Q: What is the target, and where does the binder sit?

A: It is a DUF4242 domain-containing protein from Mycobacteriaceae, possibly one domain of it. The site is an exposed strand edge with neighboring helices and loops.

Q: Here is the target: MDVGVPCYLVEWYRPALSAEAVAKTAARLRASAETLSANGIAVRLLTLLSVPADEVVFGVFTADSAAQVTRTCEGAQMPAQRVTAATDVEFCGP

And the starting minibinder: SNSADVLEIDITVDPDTSEDEIKRKVRERLEDVLDGSPDNEDPVLVVFIETPGPSSSDRIRRIVRIILRVLLEYFLRLLRRRRN

The predicted pose of the binder on its target:
């Protein structure tokens, strides 16, 4: 069983970004996560999902806590507007 | 080096598409992209979700939730394989 690493969903509500802008955002978030990880704070960006029609970007991270995800996002100049545990997304969806 | 560590996936889903069809499309795209990148240790998947035509935010969020579930299932499977 591999549920020992919690996952978190981050939401950003922004005007639609070009594919290049989304990729650059992913690179900044990854670099921030790598910096924190190098300092002993285990956090990793798994995926970034862009939904231009709804003007939202989602990010999925593994981390020990939501606070570590928030720090990662702030370090990338992408302060999170909502951080949710991924298990809650599966349980609490409409 | 960050461009080599990012894998881009485009997924176009009609909001009326069944959950099983969404899952199948996402898994197919994942297999196609990951077959092309055997040397990536820690790739970041960048997923672009297109929903043609007007749709409610609730329908779009349903599609996103289904896609996220498939992605999480896939990542958990990969992590399990790497541990053994």
């Amino acid at each position: 069983m591999d549920v020992g690493v919690p996952c978190y969903l981050v939401e950003w509500y922004r005007p639609a970004l070009s594919a290049e802008a989304v990729a650059k955002t992913a690179a900044r978030l990854r670099a921030s996560a790598e910096t924190l990880s190098a300092n002993g704070i285990a956090v990793r960006l798994l995926t970034l999902l862009s939904v231009p029609a709804d003007e939202v970007v989602f990010g999925v991270f593994t981390a020990d806590s939501a606070a570590q995800v928030t720090r990662t996002c702030e370090g990338a100049q992408m302060p999170a507007q909502r951080v949710t545990a991924a298990t809650d997304v599966e349980f609490c969806g409409p | 080096s960050n461009s080599a560590d990012v894998l881009e996936i485009d997924i176009t889903v009609d909001p009326d598409t069944s959950e099983d069809e969404i899952k199948r499309k996402v898994r197919e795209r994942l297999e196609d992209v990951l077959d092309g990148s055997p040397d990536n240790e820690d790739p970041v998947l960048v997923v672009f979700i297109e929903t043609p035509g007007p749709s409610s935010s609730d329908r779009i969020r349903r599609i996103v939730r289904i896609i996220l579930r498939v992605l999480l299932e896939y990542f958990l499977r990969l992590l399990r394989r790497r541990r053994n």

How are its variants judged?

A: Each is compared with the parent, the best design so far. All structures and effects come from computer prediction, not measurement.

Q: What about L45N, V64A and L71F? Binder L45 pairs its backbone with target L46 and L48, V64 rests on target V51 and F58, and L71 on target L49.

A: The predicted effect is strongly negative. The binder shifts, N45 loses the pairing with target L46, A64 keeps only target F58, and F71 moves to target T47. Weaker strand pairing and thinner packing may both contribute.

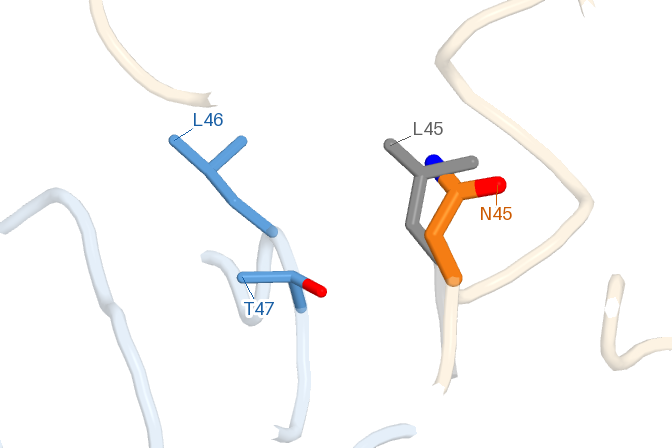
L45N beside target L46 and T47, with the old side chain gray, the new one orange and target residues blue. Each close-up shows one of several predicted models, with close polar atoms joined by dashes; a bond that most other predictions lack is treated as absent in the text.

Q: And I49V with L76A? Binder I49 touches target L49 and V51 and pairs with target S50; L76 has no stable contact.

A: This is computed to be favorable, so both enter the parent. V49 keeps the same partners and A76 makes no lasting contact, leaving the gain unexplained.

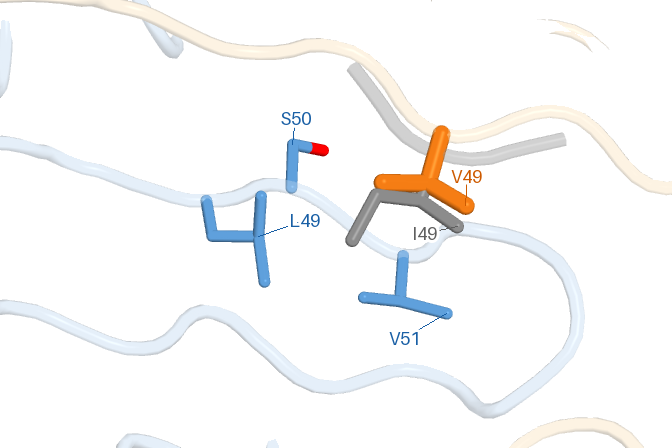
I49V with target L49, S50 and V51.

Q: How do D14A, F75L and L79E fare? Binder D14 has no regular partner, F75 lies against target L46 and T47, and L79 grazes target R44, L46 and T62.

A: The predicted effect is neutral, and the parent stays. E79 forms a salt bridge with target R44, while L75 only brushes target L46 and binder R61 loses its bridge to target D54. Gains and losses may cancel.

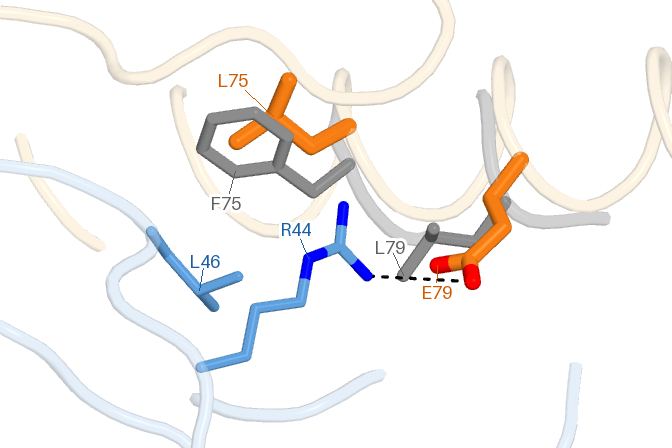
L79E and F75L near target R44 and L46, with the old binder overlaid on the new pose.

Q: What of V44Y, R61Y and I67M? Binder V44 contacts target R30 and L45, R61 bonds to target Y13 and D54, and I67 skims target L49.

A: They are computed to be unfavorable. Y44 meets target A26 and R30, Y61 target E11 and F58, and M67 target L49. These contacts apparently fail to offset lost ones, including salt bridges from binder R61 and D5.

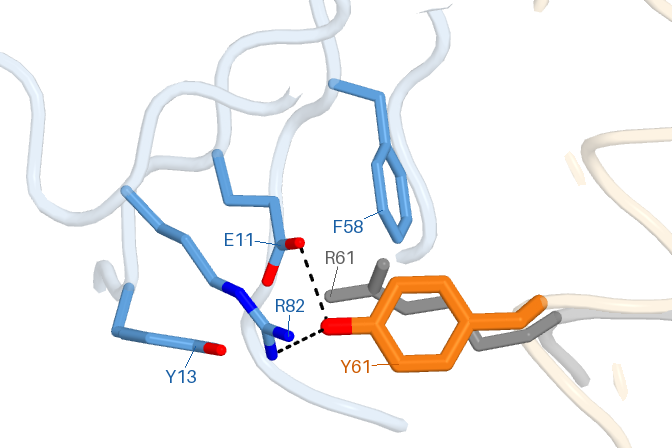
R61Y among target E11, Y13, F58 and R82, with the old binder overlaid on the new pose.

Q: Consider P43I, V49Y and R80M. Binder P43 brushes target R44 and L46, V49 grips target L49, S50 and V51, and R80 grazes target M1 and V3.

A: The predicted effect is negative, and large. I43 reaches target R30 and M80 has no partner. Y49 loses both packing and backbone pairing, merely skimming target A53, so its ring may be too bulky here.

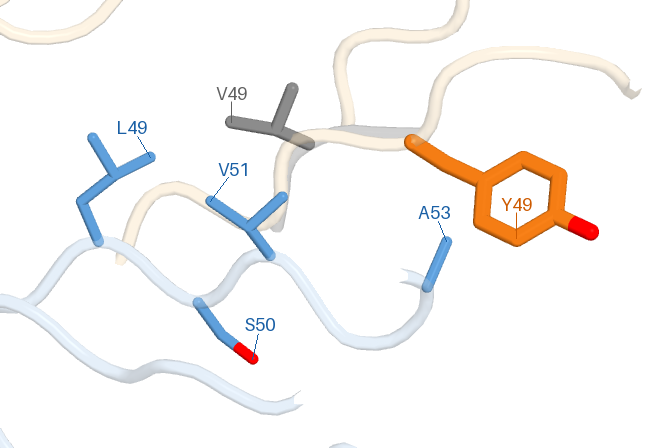
V49Y with target L49, S50, V51 and A53.

Q: What happens with D42I, L68K and R82K? Binder D42 forms a salt bridge with target R44, R82 sits near that same positive charge, and L68 covers target L9 and L49.

A: The combination is computed to be unfavorable. K82 leaves target R44, but I42 replaces the bridge with a backbone hydrogen bond. K68 lies against target L9 and F58, where a charge is probably costly.

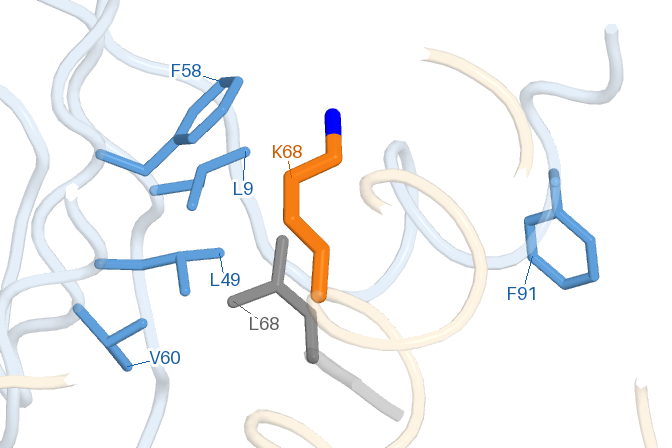
L68K amid target L9, L49, F58, V60 and F91.

Q: And D5R, V44T and R61Y? Binder D5 bridges to target R30, V44 touches target R30 and L45, and R61 bonds to target Y13 and D54.

A: Little change is predicted, so none is kept. R5 and Y61 give up salt bridges, with Y61 resting on target F58. T44 adds hydrogen bonds to target R30 and the L45 backbone, perhaps compensating.

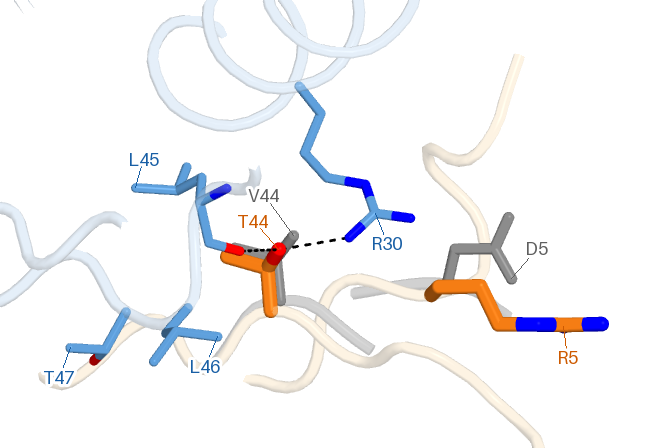
V44T and D5R near target R30, L45, L46 and T47.

Q: What if D5R comes with V47L? Binder D5 bridges to target R30, while V47 pairs with target L48 and S50 and contacts target L49.

A: Here the predicted effect is negative. L47 keeps those partners, but R5 only grazes target R30, and binder R61 loses its bridge to target D54. Leucine also favors strands less than valine does, which may matter.

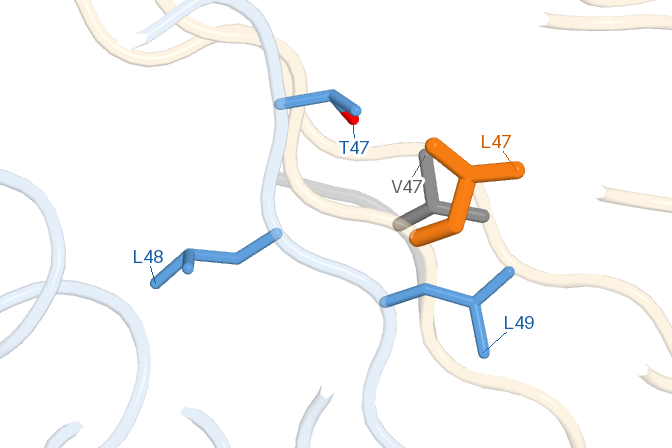
V47L beside target T47, L48 and L49.

Q: How about V47D, V64I and L71E? Binder V47 pairs with the target strand, V64 rests on target V51 and F58, and L71 brushes target T47 and L49.

A: This is computed to be highly unfavorable, and the binder sits differently. I64 keeps its partners, E71 has none, and D47 loses the pairing, just grazing target P52. Acids probably suit this largely hydrophobic face poorly.

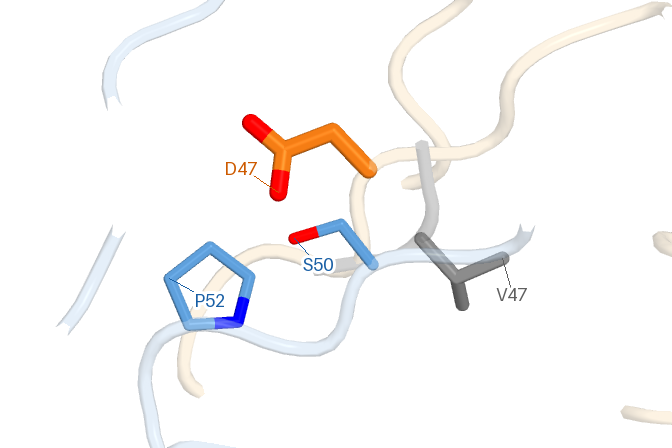
V47D with target S50 and P52, with the old binder overlaid on the new pose.

Q: Take S3M, V44T and I60L. Binder S3 has no stable partner, V44 touches target R30 and L45, and I60 touches target A53.

A: The predicted effect is positive, and all three join the parent. M3 makes no lasting contact here, L60 adds target D54, and binder D42 gains bonds to target R30. T44 hydrogen-bonds to target R30 and the L45 backbone while retaining valine's packing. That plausibly helps, though no variant isolates it.

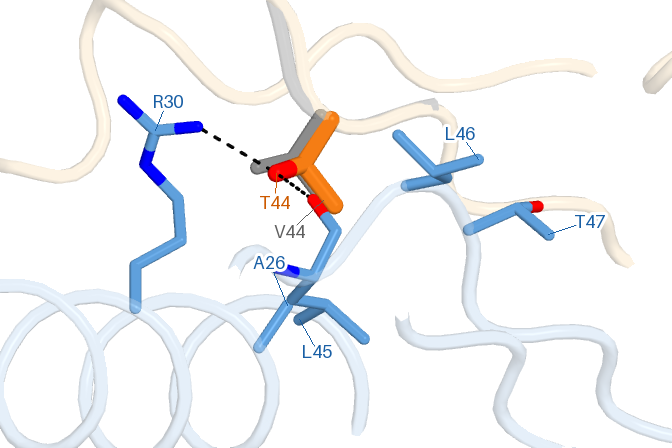
V44T among target A26, R30, L45, L46 and T47.

Q: What about D5R, L71T and L79E? Binder D5 now only grazes target R30, L71 rests on target T47, and L79 skims target R44.

A: The set is computed to be favorable and carries forward. R5 and T71 touch their partners lightly, while E79 forms a salt bridge with target R44. That bridge may help, and position 5 no longer has one to lose.

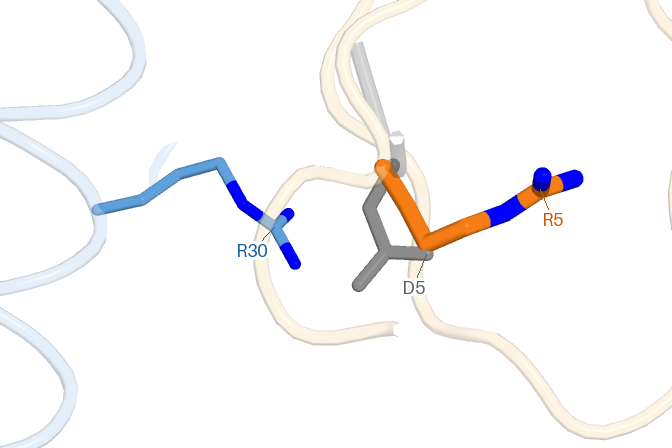
D5R next to target R30.

Q: And S55H with R69A? Binder S55 has a backbone hydrogen bond with target D54, and R69 brushes target E90, F91, G93 and P94.

A: The pair is computed to be neutral and is not kept. H55 loses that bond, and A69 settles against target F91. Neither original side chain seems essential.

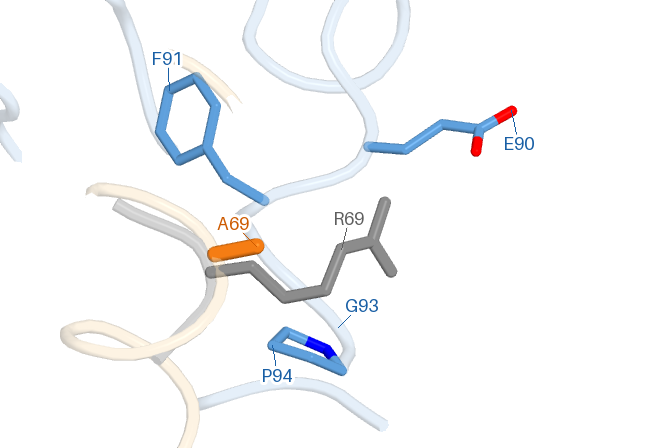
R69A near target E90, F91, G93 and P94.

Q: What follows from V47L, S55H and V70A? Binder V47 pairs with target L48 and S50, S55 bonds to target D54, and V70 has no regular contact.

A: A negative effect is predicted. L47 keeps the pairing, H55 and A70 lack partners, and packing on target V51 fades, as it did in the preceding neutral variant. Both V47L variants fare worse, hinting that valine fits better, though the contacts don't show why.

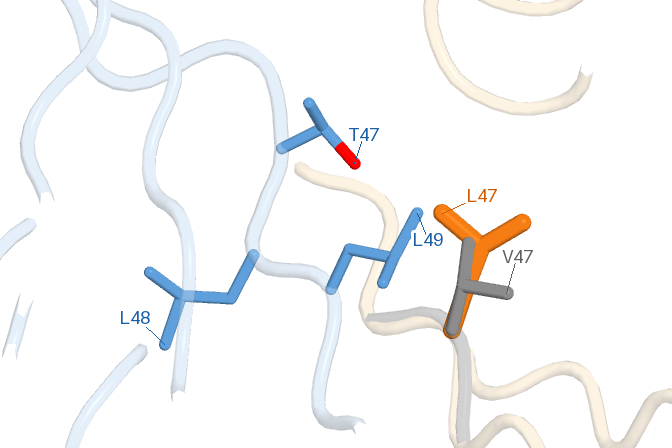
V47L alongside target T47, L48 and L49.

Q: How do S57R and F75L do? Binder S57 has no stable partner, and F75 covers target L46.

A: They are computed to be unfavorable. R57 grazes target Y13, and L75 scarcely reaches target L46. Losing the ring's coverage may hurt, although an earlier variant with F75L was neutral, possibly offset by its new salt bridge.

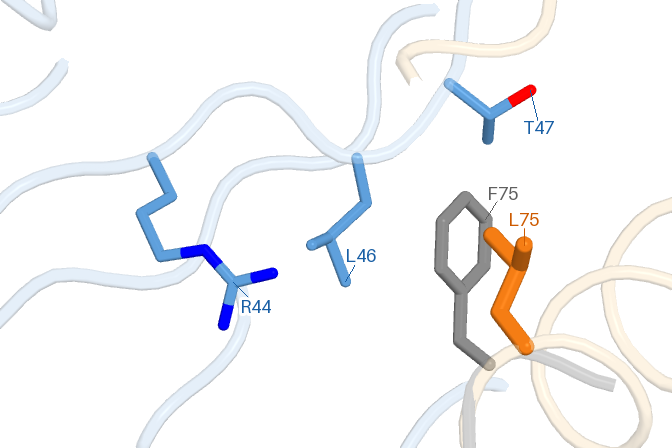
F75L near target R44, L46 and T47.

Q: What of M3Y, T44M and V47N? In this parent, binder M3 contacts target R30 and E34, T44 bonds to target R30 and L45, and V47 pairs with the target strand.

A: The predicted effect is severely negative, and the binder cannot be placed reliably, so no contacts can be read. Methionine lacks threonine's hydroxyl and asparagine is a poor strand former, so the pairing may fail.

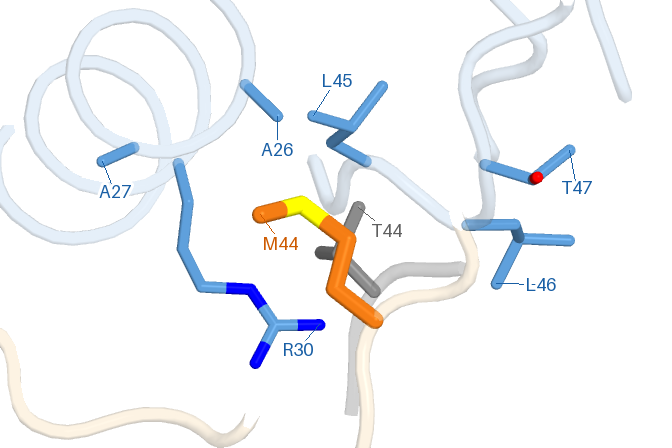
T44M with target A26, A27, R30, L45, L46 and T47.

Q: And S55H with S57R? Binder S55 bonds to target D54, while S57 has no regular partner.

A: The predicted effect is about nil, so the parent stands. H55 loses its bond and R57 gains a salt bridge with target D54, perhaps an even trade.

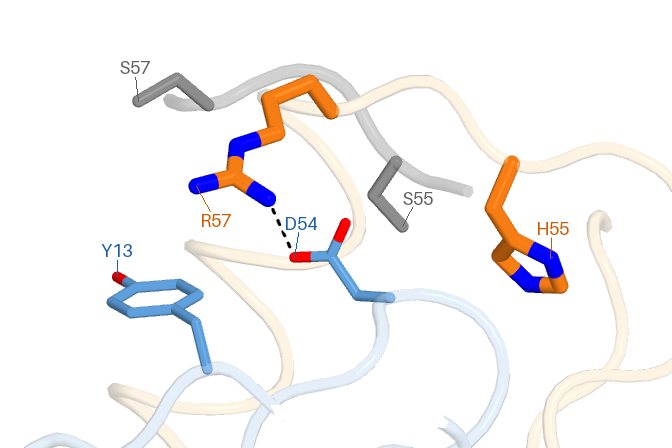
S57R and S55H near target Y13 and D54.

Q: Which design is best overall?

A: The one carrying S3M, D5R, V44T, I49V, I60L, L71T, L76A and L79E. It is computed to be far more favorable than the start, with a confidently modelled interface.

Its sequence is: SNMARVLEIDITVDPDTSEDEIKRKVRERLEDVLDGSPDNEDPTLVVFVETPGPSSSDRLRRIVRIILRVTLEYFARLERRRRN

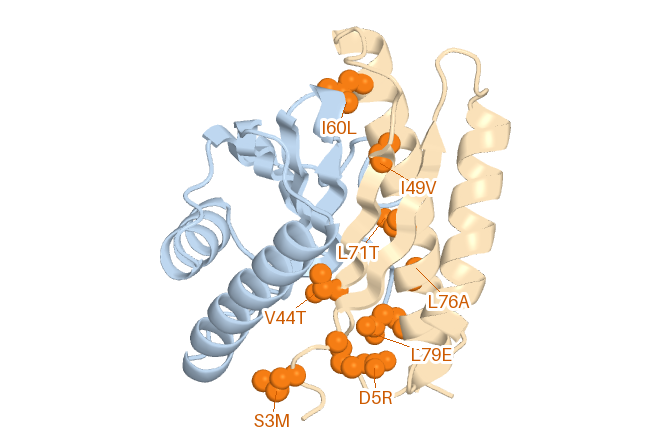
The final complex, with the target pale blue, the binder pale orange and side chains that differ from the start as orange spheres.

Q: What does this target want from a binder?

A: The predictions favor a strand whose L45, V47 and V49 pair with target L46, L48 and S50. Compact, branched hydrophobic side chains suit binder positions 47 and 49, and threonine at 44 offers hydrogen bonds to target R30 and L45.

The binder's helix supplies hydrophobic cover: L60 on target V51, V64 on target L49 and F58, L68 on target L49, V60 and F91, and F75 on target L46. Acids at binder positions 42 and 79 complement target R44.

Since substitutions came in groups, individual blame is uncertain. Still, the predictions argue against bulky residues at binder positions 44 and 49, asparagine at 45, leucine or polar residues at 47, and a charge at 68.